# Nanobody design against nitrogen regulatory protein P-II

Target, nitrogen regulatory protein P-II: MKKIEAIIRPTKLDEVKEALNRIGVRGMTVTQVAGCGLQKGKKGFYRGSEYTIDLLPKVKIEVVVADSLVDDLLKVITDQVRSGEIGDGKIFVSPIENVVRIRTGETGDGAL

Starting nanobody, numbered sequentially along the chain: EVQLVESGGGLVQAGGSLRLSCVASGITLSGRTLAWYRQPPGNERDWVATIMTRNTNYADSVKGRFTVSRDNAKNTLYLQMNSLEPEDTATYYCWDLKNNIWGQGTLVTVSS

In silico complex, binder last:
């Protein structure tokens, strides 16, 4: 099992949600977050370097999927959100040891 | 120009089988996420099946009866439909997720 965390533009949320539904990914958690960007030309210093901190609105989508679906999921998300420009976002993949469905006590891939 | 062209529709008796084809031009189907949809007369378009690089998924109403596959050498997507029921009567469309492109549709009529 893997956890997929996709940090993307808020304007892409609906497209990603629809695409995930069509590939059979049913459970997801969406969190509103802020991303930090750096631009030269505005005042600010950190360790002797001039920089600008701008927090931009983003959304984080979290899903947990079976290992066999990971590559297809990454491709689906990427196909929906990629513009080629700075700010397209990132997808993090991390292992998950186990999942428990609270209602039924089901565990592992069966609880997804 | 990207085009999807469905074929193989027709009249069939309940319990029969049909295989639909979707031939692509202007894109290579290998590694793409593709789907079949259907539109029953007077109703909205319903999702039928999706094929990804490694995985397939089916609507509950067709699971066990329909099989989606692709032939990369022929650049063709297939839908094998077995144990057809009158409720399967619809125009069937193939769809490419990346380009959001539909074919023209092929009509399947299942008589009782």
């Amino acid at each position: 099992m893997k956890k997929i965390e996709a940090i993307i533009r808020p304007t892409k949320l609906d497209e990603v949600k629809e695409a995930l539904n069509r590939i059979g990914v049913r459970g997801m958690t969406v969190t509103q977050v802020a991303g930090c960007g750096l631009q030269k030309g505005k005042k600010g210093f950190y360790r002797g370097s001039e920089y600008t901190i701008d927090l931009l609105p983003k959304v984080k989508i979290e899903v947990v999927v079976a290992d066999s679906l990971v590559d297809d999921l990454l491709k689906v998300i990427t196909d929906q959100v990629r513009s080629g420009e700075i700010g397209d976002g990132k997808i993090f993949v991390s292992p998950i040891e186990n999942v428990v469905r609270i209602r039924t006590g089901e565990t592992g891939d069966g609880a997804l | 120009e990207v085009q999807l062209v469905e074929s193989g529709g027709g009249l069939v008796q309940a319990g029969g089988s049909l295989r639909l084809s979707c031939v692509a031009s202007g894109i290579t189907l290998s590694g793409r996420t593709l789907a079949w949809y259907r539109q029953p007369p007077g109703n909205e378009r319903d999702w039928v099946a999706t094929i990804m690089t490694r995985n397939t998924n089916y609507a509950d109403s067709v699971k066990g009866r329909f099989t989606v596959s692709r032939d990369n050498a022929k650049n063709t997507l297939y839908l094998q439909m077995n144990s057809l029921e009158p409720e399967d009567t619809a125009t069937y469309y193939c769809w490419d997720l990346k380009n959001n492109i539909w074919g023209q549709g092929t009509l399947v009529t299942v008589s009782s």

All structures and binding effects here are model predictions, and experiments might show otherwise.

## Step 1: Position 53

Changing T to D at position 53, in CDR2, reduced predicted binding. The parent's T53 hydrogen-bonded through its backbone to target D72, whereas the variant could not be placed reliably. A carboxylate so near that acidic residue may have been repelled. The starting design remained the parent.

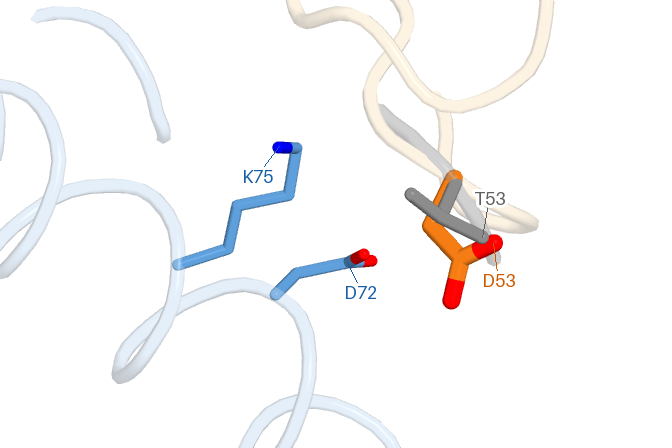
T to D at position 53, laid onto the parent's pose near target D72 and K75, with the old side chain gray, the new one orange and target residues blue. Only one of the repeated predictions is pictured each time, with dashes for its possible hydrogen bonds; the text counts only contacts that most of the models share.

## Step 2: Positions 54 and 55

R to F at position 54 and N to H at position 55 together ranked lower and were dropped. In the parent's CDR2, R54 formed a salt bridge with target D71, while N55 hydrogen-bonded to target D72 and the S68 backbone and lay against L69. The variant's pose was uncertain. Phenylalanine cannot replace a salt bridge, but either change could have caused the loss.

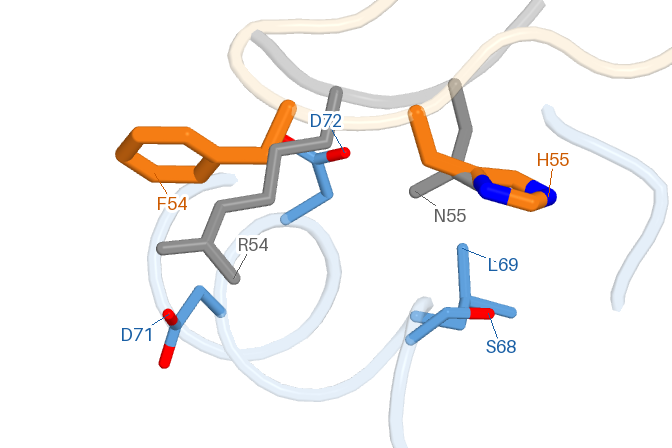
R to F at position 54 and N to H at position 55, with target S68, L69, D71 and D72.

## Step 3: Position 57

With N to S at position 57, predicted binding was essentially unchanged, and the parent stayed. This CDR2 asparagine only grazed target I23 and G24, so shortening it probably gave up little, although no dependable pose was available to confirm that.

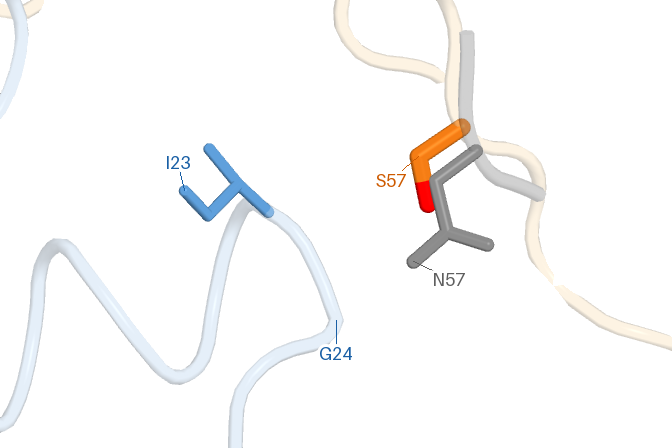
N to S at position 57, with target I23 and G24.

## Step 4: Position 53

T to F at position 53 was predicted to diminish binding and was not kept. The parent reached target D72 through the backbone here, which needs no large side chain. An aromatic ring may have crowded the target helix, though the variant's placement was unresolved.

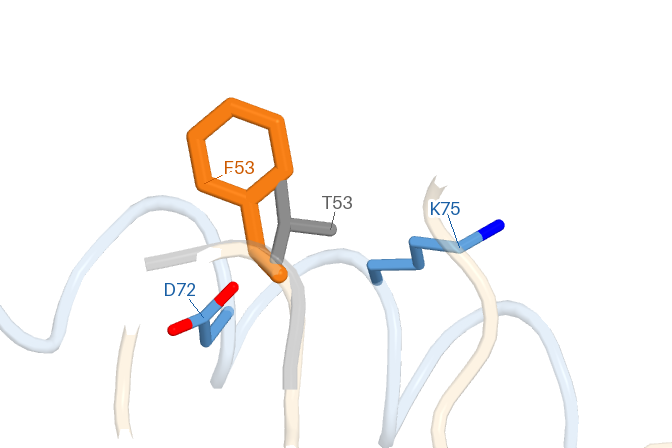
T to F at position 53, laid onto the parent's pose near target D72 and K75.

## Step 5: Positions 50 and 97

The variant with T to I at position 50 and L to V at position 97 ranked lower and was set aside. T50 in CDR2 had hydrogen-bonded to the backbone of target R22 and rested on I23, while L97 in CDR3 lightly touched target A19, V76 and Q80. Isoleucine lacks threonine's hydroxyl, and valine has less reach than leucine. No clear pose emerged, and the two effects could not be separated.

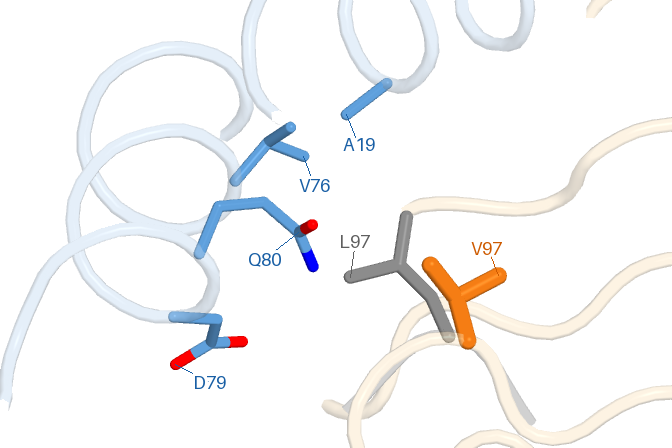
L to V at position 97, laid onto the parent's pose near target A19, V76, D79 and Q80.

## Step 6: Position 52

Predicted binding was reduced by M to D at position 52, so methionine stayed. This CDR2 residue had nestled against target I23, L69 and D72. The variant had no reliable pose, but aspartate would plausibly suit this spot poorly, bringing a negative charge among hydrophobic side chains and next to another acid.

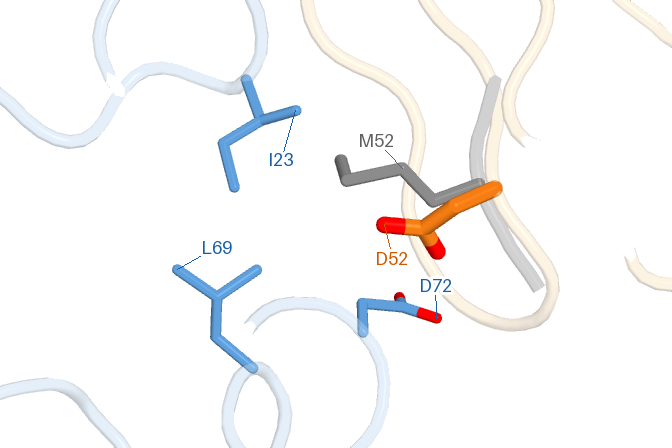
M to D at position 52, laid onto the parent's pose near target I23, L69 and D72.

## Step 7: Position 97

L to I at position 97 ranked lower and was discarded. Leucine's contacts with target A19, V76 and Q80 were faint, and the variant's position was uncertain, so contacts did not explain the loss. Since the two residues are similarly hydrophobic, branching nearer the backbone may have mattered.

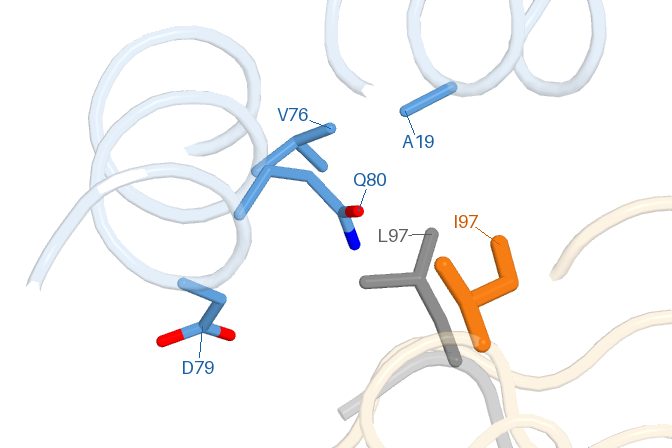
L to I at position 97, with target A19, V76, D79 and Q80.

## Step 8: Position 100

Changing N to R at position 100, in CDR3, greatly improved predicted binding. Asparagine had no consistent contact with the target, whereas arginine formed a salt bridge with target E18 and a hydrogen bond to Q80. Its length and positive charge apparently let it link the helices bearing those residues.

Elsewhere, the binder's L97 gained a backbone hydrogen bond to target Q80, T50 settled against target R22, and N57 against target I23. This variant became the parent.

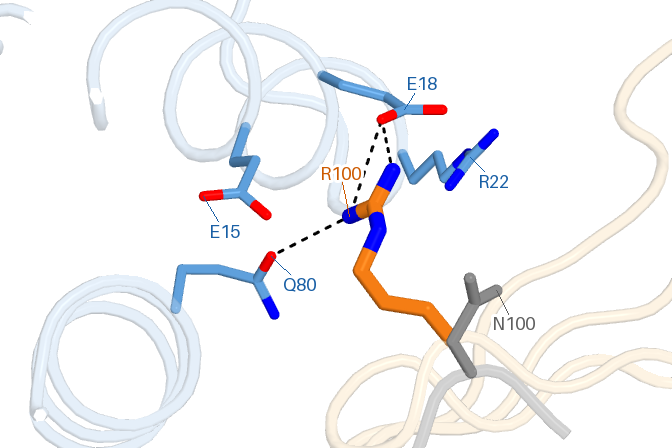
N to R at position 100, with target E15, E18, R22 and Q80.

## Step 9: Position 97

L to K at position 97 was predicted to diminish binding sharply and was not adopted. In the new parent, leucine sat against target A19, V76 and Q80. Lysine gave no trustworthy pose, and its charge was probably unwelcome on this largely nonpolar patch. Given the isoleucine result, the site appeared sensitive to shape as well as polarity.

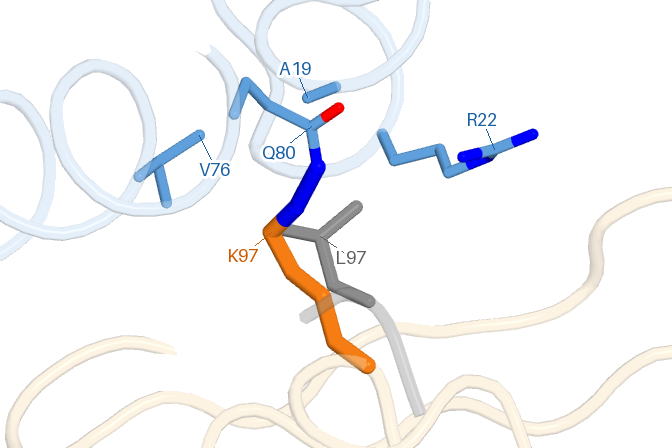
L to K at position 97, with target A19, R22, V76 and Q80.

## Step 10: Positions 33 and 55

T to V at position 33 and N to S at position 55 together improved predicted binding. In CDR1, threonine had touched target V76, while the similarly sized but nonpolar valine met target I23. Serine preserved the backbone and side-chain hydrogen bonds to target D72, but gave up asparagine's contacts with S68 and L69.

The surrounding interface also shifted. Framework W47 came to lie on target I23 and G24, framework Y37 moved its hydrogen bond from the side chain of target R22 to its backbone, and T50 lost its hold on R22. Neither change could be credited alone, and both were carried forward.

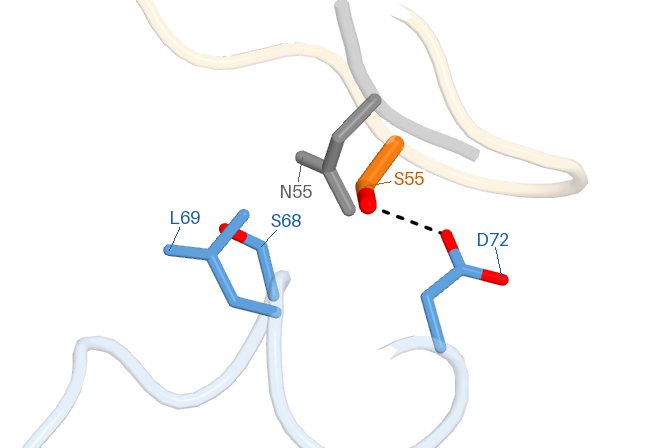
N to S at position 55, with target S68, L69 and D72.

## Step 11: Position 55

S to A at position 55 ranked lower, so serine was retained. Alanine kept the backbone hydrogen bond to target D72 but had no hydroxyl for the side-chain bond, suggesting that this group was useful. Other contacts moved too, including the loss of V33's packing against target I23, so the cost may not have been purely local.

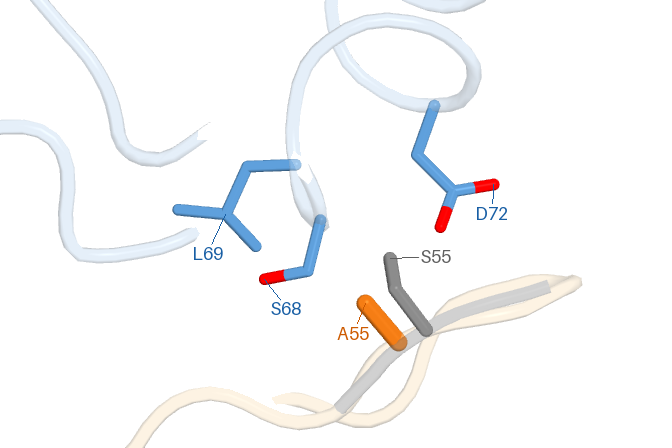
S to A at position 55, with target S68, L69 and D72.

## Step 12: Position 55

Predicted binding was strongly reduced with S to P at position 55, and the parent stood. Proline has neither a hydroxyl nor a backbone NH, so it could not donate hydrogen bonds to target D72 as serine had. Its ring may also have distorted CDR2, though the model settled on no clear arrangement.

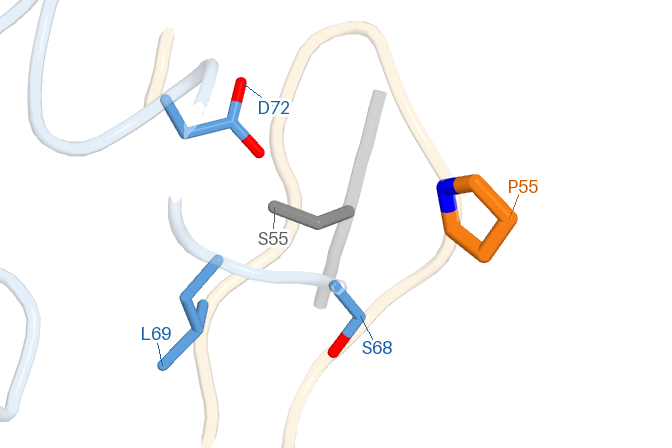
S to P at position 55, with target S68, L69 and D72.

## Step 13: Positions 50 and 52

T to S at position 50, combined with M to G at position 52, ranked far lower, and neither was kept. The parent's T50 lay against target I23 and hydrogen-bonded to its backbone, while M52 covered target D72 and L73. The variant could not be positioned with confidence. Both changes removed packing surface, glycine much more, but their shares of the loss were unknown.

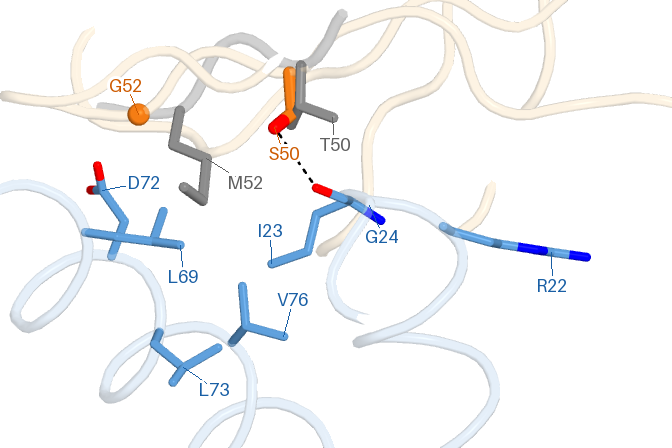
T to S at position 50 and M to G at position 52, with target residues including I23, D72 and L73.

## Step 14: Position 33

V to P at position 33 was predicted to diminish binding greatly, leaving valine in place. Valine had rested on target I23, whereas proline yielded no dependable pose. Although also small and nonpolar, proline restricts the backbone and may have disturbed the end of CDR1.

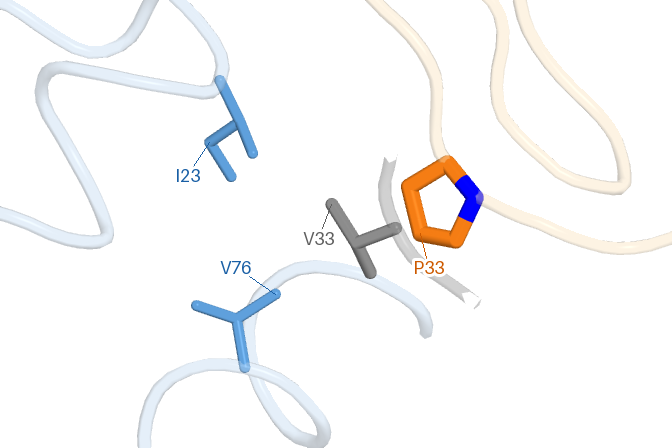
V to P at position 33, with target I23 and V76.

## Step 15: Position 53

T to A at position 53 improved predicted binding and gave the next parent. Both residues only brushed target D72, and the binder's R100 lost a hydrogen bond to the backbone of target E15, so the contacts did not account for the gain. Alongside the aspartate and phenylalanine results, it suggested that a small, neutral side chain fitted best.

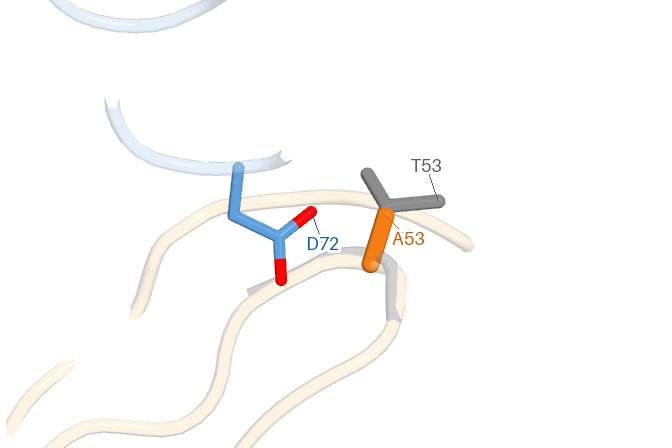
T to A at position 53, with target D72.

## Step 16: Position 55

The variant with S to Q at position 55 ranked much lower and was dropped. In this parent, serine touched target L69 as well as hydrogen-bonding to D72. Glutamine's pose was unresolved. It can donate hydrogen bonds, but was probably too long for a site that had accommodated serine and asparagine.

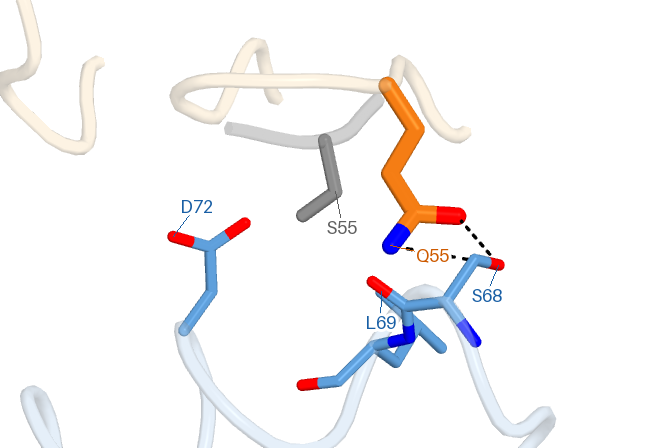
S to Q at position 55, with target S68, L69 and D72.

## Step 17: Position 33

V to Y at position 33 sharply reduced predicted binding and was not carried forward. Tyrosine gave up valine's contact with target I23, instead lying against target D72 and V76 and hydrogen-bonding to D72's side chain and backbone. The binder's A53 also gained a backbone bond to D72, but M52 lost contact with target L73. The new polar contacts apparently did not make up for the disturbed hydrophobic packing.

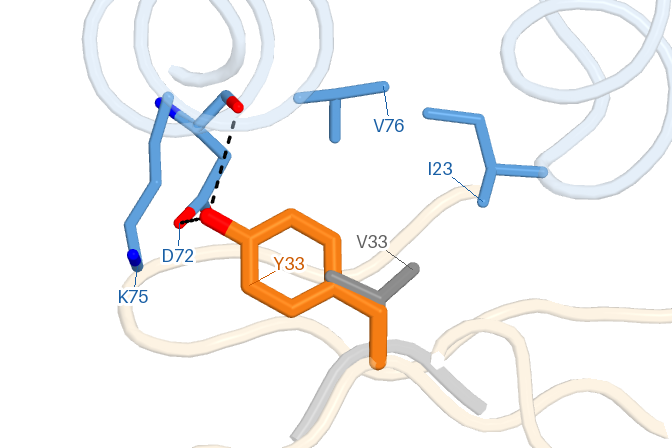
V to Y at position 33, with target I23, D72, K75 and V76.

## Step 18: Position 33

V to L at position 33 was predicted to diminish binding, and valine again stayed. Leucine kept contact with target I23 and also reached V76. However, M52 again lost target L73, and T50's hydrogen bond moved from the backbone of target I23 to that of R22, with framework bonds to R22 also rearranging. Even modest extra bulk seemed to displace the neighbouring residues.

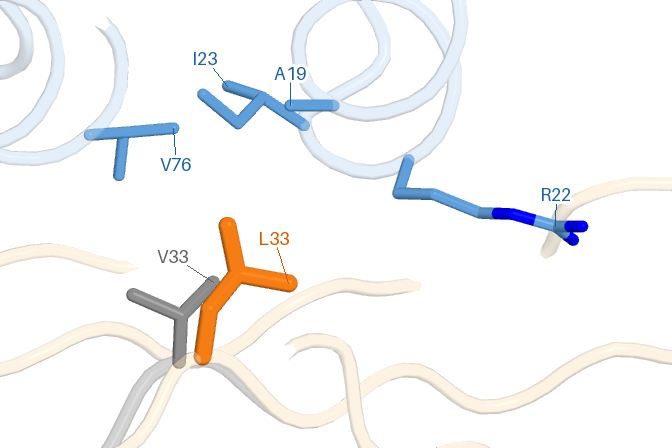
V to L at position 33, with target A19, R22, I23 and V76.

## Step 19: Positions 52 and 53

Together, M to K at position 52 and A to M at position 53 ranked far lower and were discarded. M52 had lain against target D72 and L73, while A53 scarcely reached D72, and the variant had no reliable placement. Charge at 52 and bulk at 53 both echoed earlier losses, so either could have been responsible.

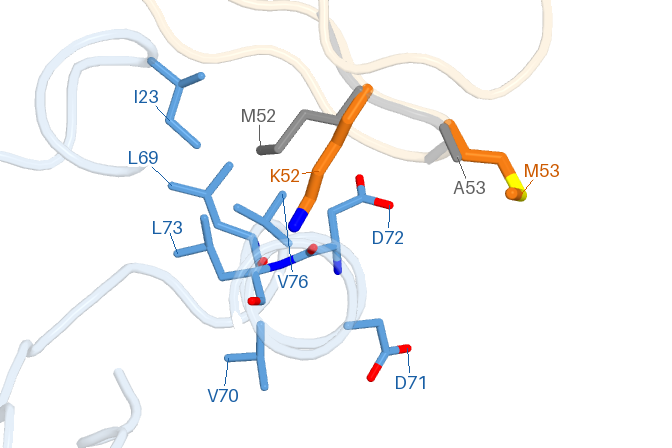
M to K at position 52 and A to M at position 53, laid onto the parent's pose near target residues including I23, L69, D72 and L73.

## The final design and what the target favors

The best design came from step 15 and ranked far higher than the start, with a confidently predicted interface. It carried T to V at position 33, T to A at position 53, N to S at position 55 and N to R at position 100.

Final sequence: EVQLVESGGGLVQAGGSLRLSCVASGITLSGRVLAWYRQPPGNERDWVATIMARSTNYADSVKGRFTVSRDNAKNTLYLQMNSLEPEDTATYYCWDLKNRIWGQGTLVTVSS

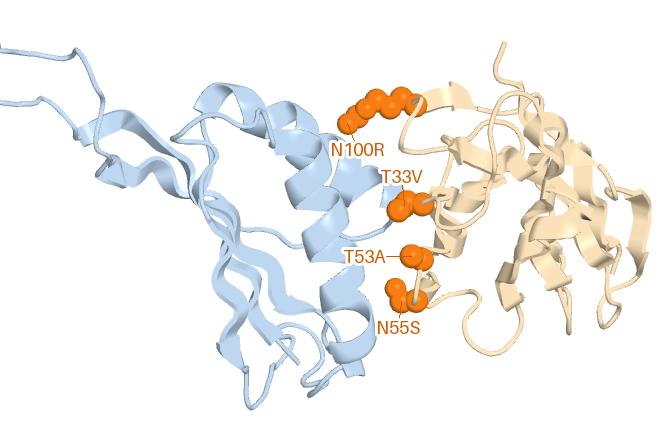
The whole final complex, with the target pale blue, the binder pale orange and side chains that differ from the start as orange spheres.

The predictions favored a close-fitting, mostly hydrophobic centre. The binder's V33, W47 and T50 met target I23, with T50 also hydrogen-bonding to its backbone. M52 lay against target D72 and L73, and L97 against target A19 and V76. Binder Y37 and W95 packed against target R22, although neither they nor W47 were varied.

Around that centre, the predictions favored partners for the target's acidic residues. The clearest gain came from a long, positive side chain at 100, where arginine reached target E18 and Q80. At 55, a short hydrogen-bond donor suited target D72. Binder R54 paired with target D71, though its contribution was never isolated. Position 53 did best with a small, neutral residue, and 57 tolerated serine in the starting design.

The predictions argued against charge at 52 or 97, isoleucine at 97, acid or bulk at 53, proline at 33 or 55, and either a missing hydroxyl on a small side chain or the extra length of glutamine at 55. At 33, they favored compact valine over larger residues, even those that added contacts.